# A nanobody against a Thermoproteota MoaD/ThiS family protein

Target, a MoaD/ThiS family protein from a Thermoproteota archaeon: MKVRFKLFSIFREEAGASEVVVQIPEGSTILDAVKELARVKPRLKKRLLNGDGTLKRGFHLMRDQRWPKPDEKVRDGDLIVIFPPVGGG

Starting nanobody: QVQLVESGGGLVQAGGSLRLSCTASGYISRFAALAWYRQAPGKERELVAAIYGGYGTEYADSVKGRFTISRDNTKNTVSLQMDSLKPEDTAVYYCNAARPRGDWGDSENFWGQGTQVTVSS

Backbone model:
């Protein structure tokens, strides 16, 4: 199944693209999709994942206007948006 | 509790323009995402346009080049300029504002009541 990542700011810059499509197995989770993005775009790994393979905090990852749990299932054709925190005030 | 109120809907001929506005009772700068959705009769609600922080926008393919989302933090408004309207754009349009509530999986979403847009041929 295909998942589309739309990347802004530093994430776009380090990926070298504003959009990345990844192919992942049926039944994959949000975290699985992020791991595949990091495999295809290795410069994103340290921004997205902790050393133990869990999802880092300190950025926004959204699907359907929500911040999903990392273990939620993705669907074919999902759009996942990644961007930094908004500035303090 | 944040309230969102849409305005600017109505009846317009194909090829025409409308500008939707959504006014928030709280500061829209506190939301990570602002969006317009639409729902036509018998269809599921679909994303039309979104603003993600101060970083950028996303549009449905069906509206690219015709619609423009914008925000004014001073007036606490998010707007949708709709140009070159088609009968297929006929729907109830909803304003949405979203922010996280702490951990992954915890989200706040606020929705307006909707404004009708009808495009006649």
């Amino acid at each position: 199944m295909k998942v589309r990542f739309k990347l802004f700011s530093i994430f776009r810059e380090e990926a070298g693209a504003s959009e990345v499509v990844v192919q992942i197995p049926e039944g994959s989770t949000i975290l699985d999709a992020v791991k595949e993005l990091a495999r295809v775009k290795p410069r994103l790994k340290k921004r997205l994942l902790n050393g133990d393979g869990t999802l880092k905090r300190g950025f926004h990852l959204m699907r359907d206007q929500r911040w999903p749990k990392p273990d939620e299932k993705v669907r074919d054709g999902d759009l996942i948006v990644i961007f930094p925190p908004v500035g303090g005030g | 509790q944040v309230q969102l109120v849409e305005s600017g809907g109505g009846l317009v001929q194909a090829g025409g323009s409308l500008r939707l506005s959504c006014t928030a009772s709280g500061y829209i700068s506190r939301f990570a995402a602002l969006a317009w959705y639409r729902q036509a009769p018998g269809k599921e609600r679909e994303l039309v346009a979104a603003i993600y922080g101060g970083y950028g926008t996303e549009y449905a393919d069906s509206v690219k080049g015709r619609f423009t989302i914008s925000r004014d933090n001073t007036k606490n408004t998010v707007s949708l300029q709709m140009d070159s309207l088609k009968p297929e754009d006929t729907a109830v349009y909803y304003c949405n504002a979203a922010r996280p509530r702490g951990d992954w999986g915890d989200s706040e979403n606020f929705w307006g009541q909707g404004t009708q847009v009808t495009v006649s041929s």

Residues are numbered sequentially along each chain, not by an antibody scheme. The nanobody's CDR2 lies against a largely hydrophobic face formed by the target's Phe8, Met62, Leu79, Val81 and Phe83. CDR3 follows a target loop containing Gln65, Arg66 and Trp67, and reaches Arg57.

All structures and binding effects here are computed, not measured. Each mutant is built on and compared with the working design, initially the starting nanobody.

## CDR3, from Arg57 to Trp67

N109D replaces an asparagine that hydrogen-bonds to the backbone of target Gln65. All told, the mutant is predicted to bind far more weakly, and it has no reliable placement on the target. Asparagine probably donates that bond to a carbonyl, which aspartate cannot do.

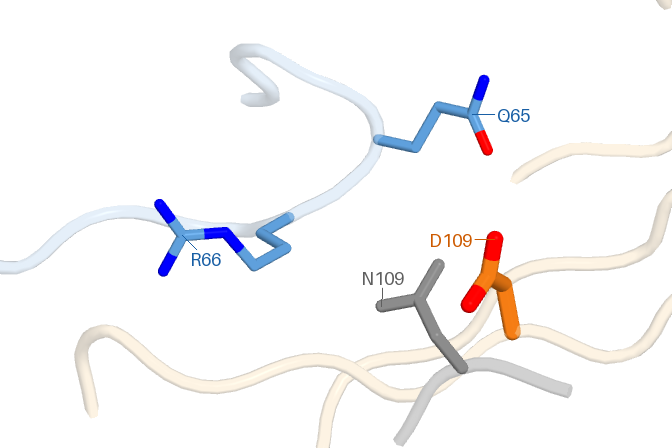
N109D near target Gln65 and Arg66, with the old side chain gray, the new one orange and target residues blue. Only one of the repeated predictions is pictured each time, with dashes for its possible hydrogen bonds; a bond that most other predictions lack is treated as absent in the text.

D103G removes the binder's salt bridge to target Arg57. Following the swap, predicted binding is essentially unaltered. Glycine hardly reaches Arg57, so the bridge seems to be worth little, perhaps because water competes for both charges.

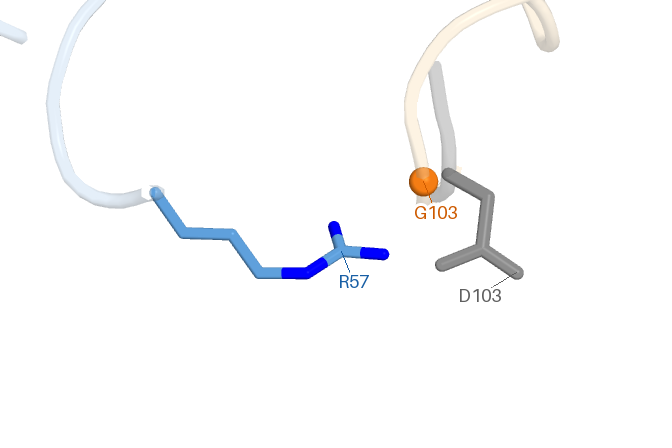
D103G beside target Arg57.

S107K changes a serine that rests against target Arg66 and Trp67 and hydrogen-bonds to the Trp67 backbone. It probably impairs binding severely, and the model finds no dependable binding mode. A long, positive side chain may be repelled by Arg66 while also forfeiting the hydrogen bond.

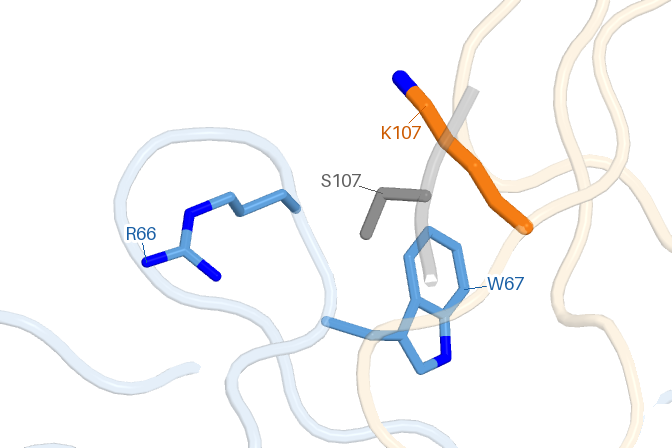
S107K beside target Arg66 and Trp67.

P100Y replaces a proline lying against target His60 and Trp67. Modelled engagement intensifies, and this becomes the working design. Tyrosine touches the same pair, while binder Ala35 and Asn96 gain contact with Gln65, and binder Trp104 with Phe59. A longer side chain, or a backbone freed from proline, may help the loop settle.

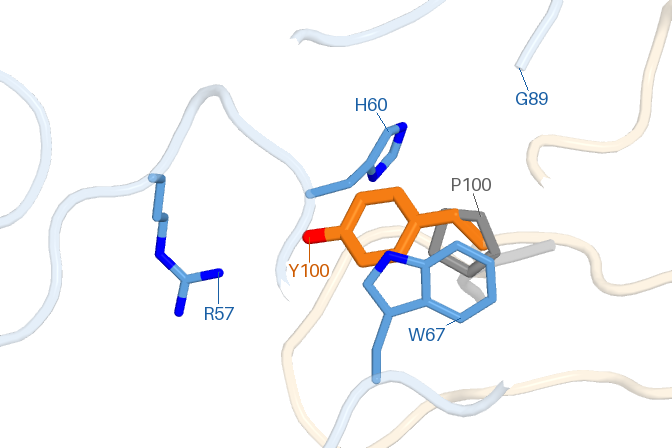
P100Y among target Arg57, His60 and Trp67.

Y100K exchanges that ring, with its His60 and Trp67 contacts, for a flexible chain. The swap appears neutral in the prediction, so tyrosine stays. Lysine keeps Trp67, and binder Trp104 picks up His60. Aromaticity therefore seems unnecessary here.

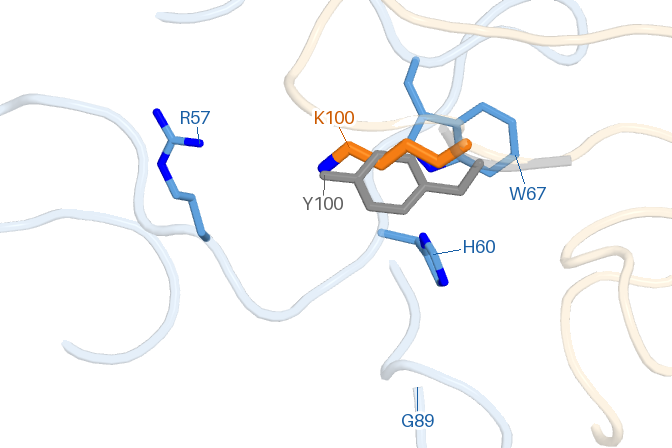
Y100K near target His60 and Trp67.

L34T+R99I+D103T alters two binder residues that only graze target Gln65 and Trp67, respectively, plus the partner of Arg57. All told, predicted binding is far weaker, with no trustworthy complex. Since the salt bridge was dispensable earlier, Leu34 or Arg99 may support the binder's loops, but the three swaps cannot be separated.

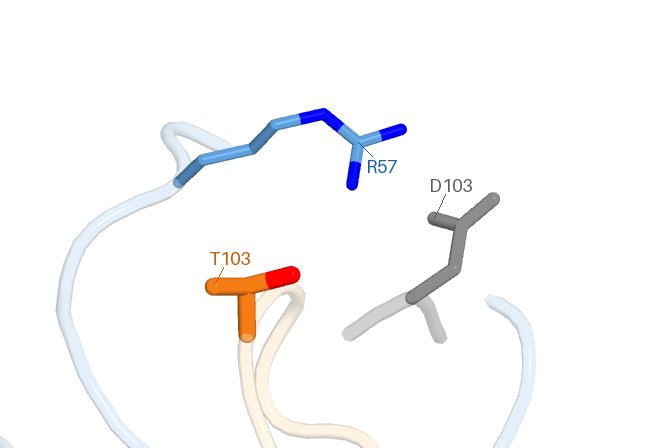
D103T near target Arg57, with the mutant laid onto the earlier design's pose.

## CDR2 and the hydrophobic face

E58Y replaces a glutamate that forms a salt bridge with target Lys6 and touches Leu79. Following the swap, predicted binding is enhanced, and Tyr58 joins the working design. The bridge goes and the Leu79 contact remains. A ring plausibly covers this nonpolar spot better than a carboxylate does.

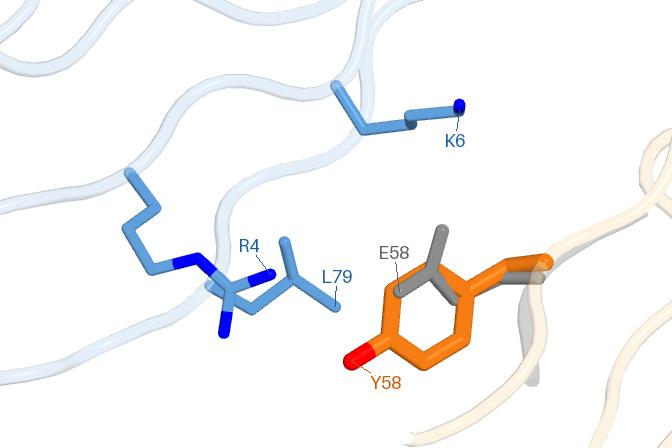
E58Y near target Arg4, Lys6 and Leu79.

Y55I removes a ring that contacts target Phe8, Ser9, Phe83 and Pro84 and hydrogen-bonds to the Pro85 backbone. It probably makes no difference to binding, and tyrosine is kept. Isoleucine holds no lasting contact, and the contacts do not explain why that costs so little.

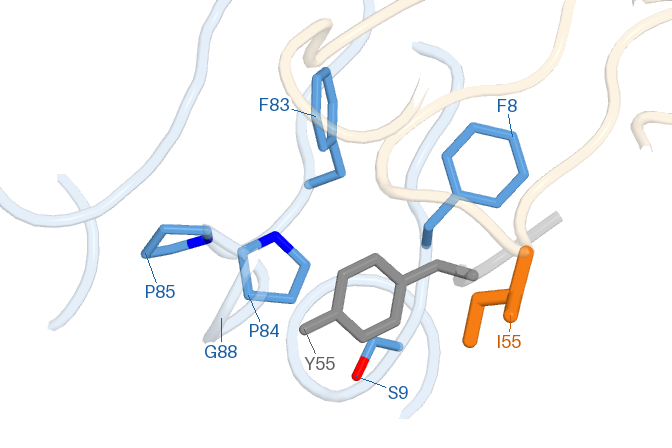
Y55I near target Phe8, Ser9, Phe83, Pro84 and Pro85.

G56Y+Y100K+S107D changes a glycine that just brushes target Phe8, the tyrosine on His60 and Trp67, and the serine on Arg66 and Trp67. Predicted engagement intensifies, and all three swaps are carried forward. Tyr56 covers Phe8, Ser9, Phe83 and Pro84, while binder Tyr55 leaves Phe8. Lys100 touches Trp67. Asp107 keeps serine's contacts and hydrogen bond and adds a salt bridge to Arg66. Y100K alone was neutral, which points to the other two without apportioning credit.

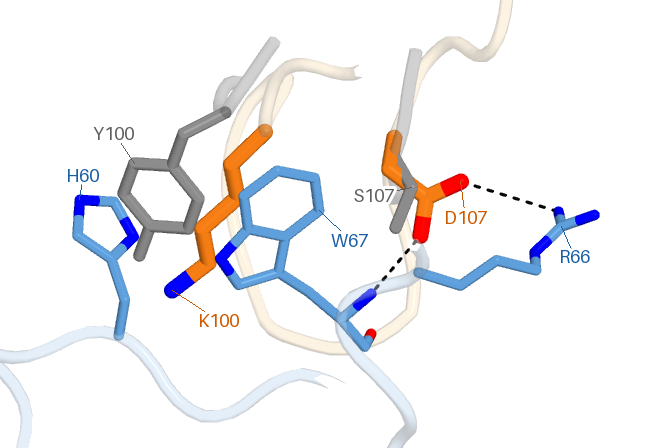
S107D and Y100K near target His60, Arg66 and Trp67.

G53M adds a side chain where the binder scarcely meets target Phe83 and Val86. It appears neutral in the model and is not adopted. Methionine reaches His60, Phe83, Pro85 and Val86, but the cost of ordering a flexible chain may cancel the gain.

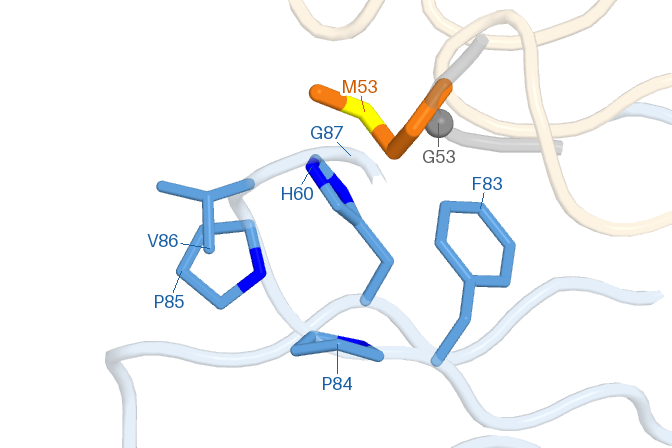
G53M among target His60, Phe83, Pro85 and Val86.

## Across the Phe8 face and the Arg66 loop

Y56G+R99K+D107I changes the binder's ring on the Phe8 patch, the arginine skimming Trp67, and the aspartate bonded to Arg66 and Trp67. All told, the mutant is expected to bind far more weakly. Gly56 gives up nearly all of the patch, while Lys99 stays marginal. Ile107 still touches both target residues but makes neither polar bond. Losses at both ends of the site may add up.

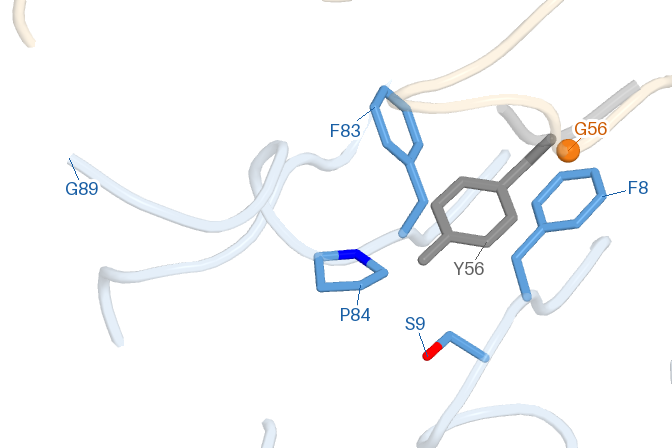
Y56G near target Phe8, Ser9, Phe83 and Pro84.

Y56V alone shrinks the side chain covering target Phe8, Ser9, Phe83 and Pro84. Following the swap, predicted binding is reduced. Valine retains only Phe8, and binder Tyr58 and Ala98 lose Leu79 and Gln65, respectively. Valine is hydrophobic but apparently too short to span the patch.

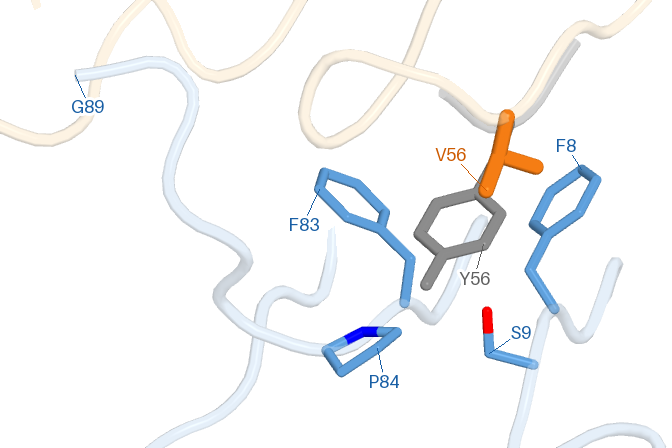
Y56V facing target Phe8, Ser9, Phe83 and Pro84.

Y56F takes only the hydroxyl from the same tyrosine. It probably leaves binding unchanged, and Tyr56 stays. Phenylalanine keeps all four contacts, suggesting that the ring does the work.

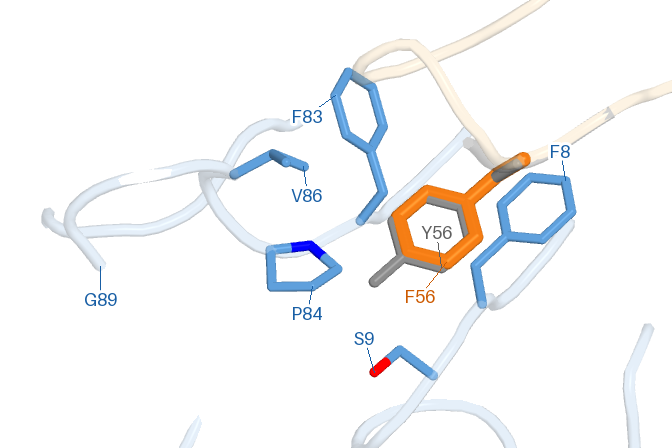
Y56F facing target Phe8, Ser9, Phe83 and Pro84.

Y58W enlarges a ring that now lies against target Lys6 as well as Leu79. Computed engagement persists unchanged, so tyrosine remains. Tryptophan touches the same two residues, and one ring may already cover the useful surface.

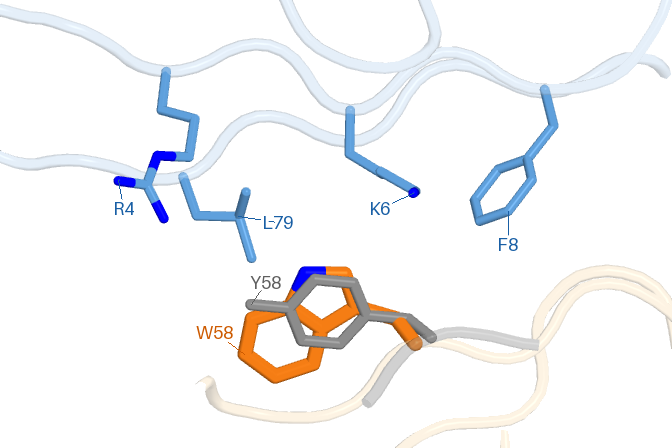
Y58W near target Lys6 and Leu79.

## Around Gln65 and Trp67

L34F+R99W+D107L replaces the binder's two glancing contacts with Gln65 and Trp67, along with the aspartate paired with Arg66. The combination appears to compromise predicted binding severely. Phe34 stays peripheral, Trp99 finds no stable partner, and Leu107 lies on Arg66 and Trp67 without the salt bridge or hydrogen bond. Those lost bonds are a plausible cause, although every mutant that changes Arg99 has also fared badly.

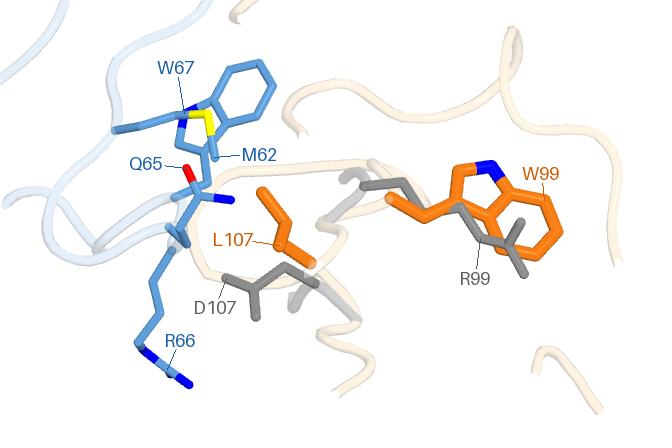
D107L and R99W near target Gln65, Arg66 and Trp67.

G105A adds a methyl to a residue that hydrogen-bonds, backbone to backbone, with target Trp67. All told, the mutant is predicted to bind no differently, and glycine is retained. The bond survives and alanine touches Lys69. Binder Trp104 trades Phe59, Leu61 and Trp67 for Arg57, Pro68 and Lys69, so gains and losses may balance.

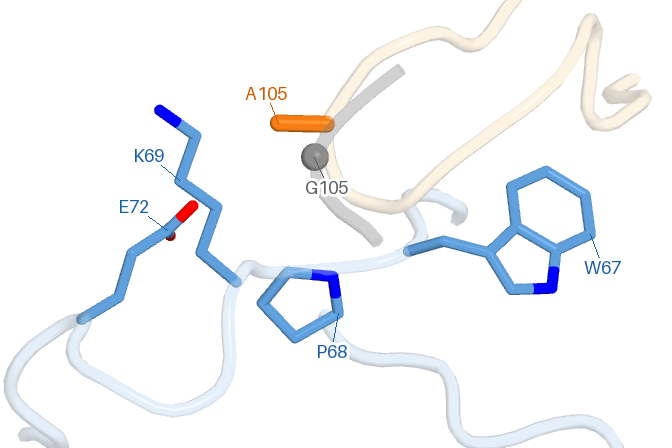
G105A near target Trp67, Pro68 and Lys69.

A98F enlarges an alanine set against target Gln65 and Trp67. Following the swap, predicted binding is sharply reduced. Phenylalanine adds Met62 and Arg66 contacts, but binder Ala32 loses Trp67 and binder Trp104 loses Phe59. The ring probably wedges apart a close fit.

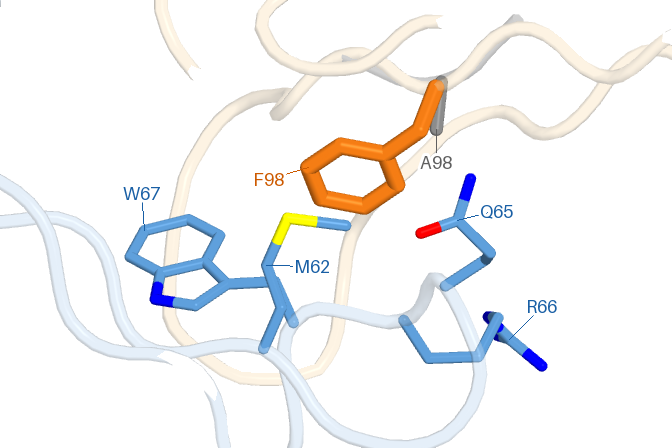
A98F among target Met62, Gln65, Arg66 and Trp67.

N96L replaces an asparagine that touches and hydrogen-bonds to target Gln65. It probably has no effect on binding and is not kept. Leucine maintains the contact, and a new hydrogen bond from binder Tyr37 to Gln65 may make up for the lost one.

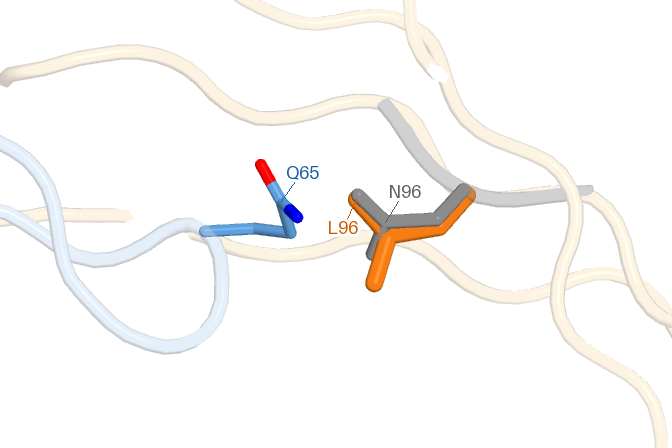
N96L beside target Gln65.

## What the target wants

The best design carries G56Y+E58Y+P100K+S107D. It is predicted to bind far better than the starting nanobody, with a confidently modelled interface.

Final nanobody: QVQLVESGGGLVQAGGSLRLSCTASGYISRFAALAWYRQAPGKERELVAAIYGGYYTYYADSVKGRFTISRDNTKNTVSLQMDSLKPEDTAVYYCNAARKRGDWGDDENFWGQGTQVTVSS

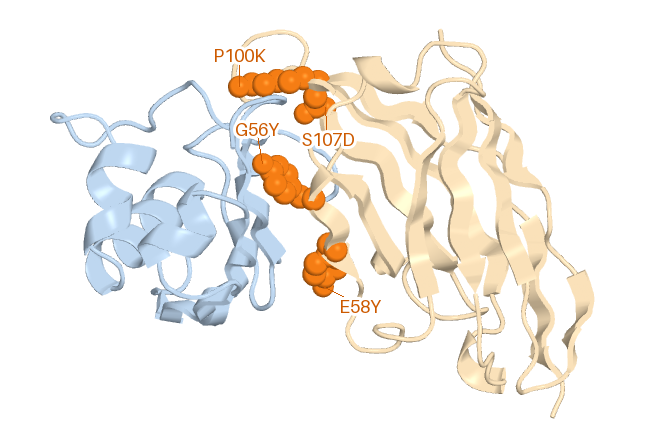
The final complex, with the target pale blue, the binder pale orange and side chains that differ from the start as orange spheres.

On the hydrophobic face, the predictions favor aromatic binder residues: tyrosine or phenylalanine at 56 over target Phe8 and Phe83, and tyrosine or tryptophan at 58 over Lys6 and Leu79. Binder Tyr52 and Trp104 make broad contacts throughout, but neither was varied.

Along the target's Gln65–Trp67 loop, they favor a close fit with backbone hydrogen bonds. That means a small residue at binder position 98, tyrosine or lysine rather than proline at 100, glycine or alanine at 105, and asparagine at 109. Aspartate at 107 complements Arg66, though its benefit was never isolated. The salt bridge to Arg57 and the hydrogen bond from binder Asn96 look optional.

The predictions argue against valine at 56, a bulky ring at 98, lysine at 107 and aspartate at 109. Hydrophobic residues at 107 and changes to binder Leu34 or Arg99 call for caution, though they were tried only in combination. Extra contacts alone, as with Met53 and Phe98, do not ensure stronger predicted binding.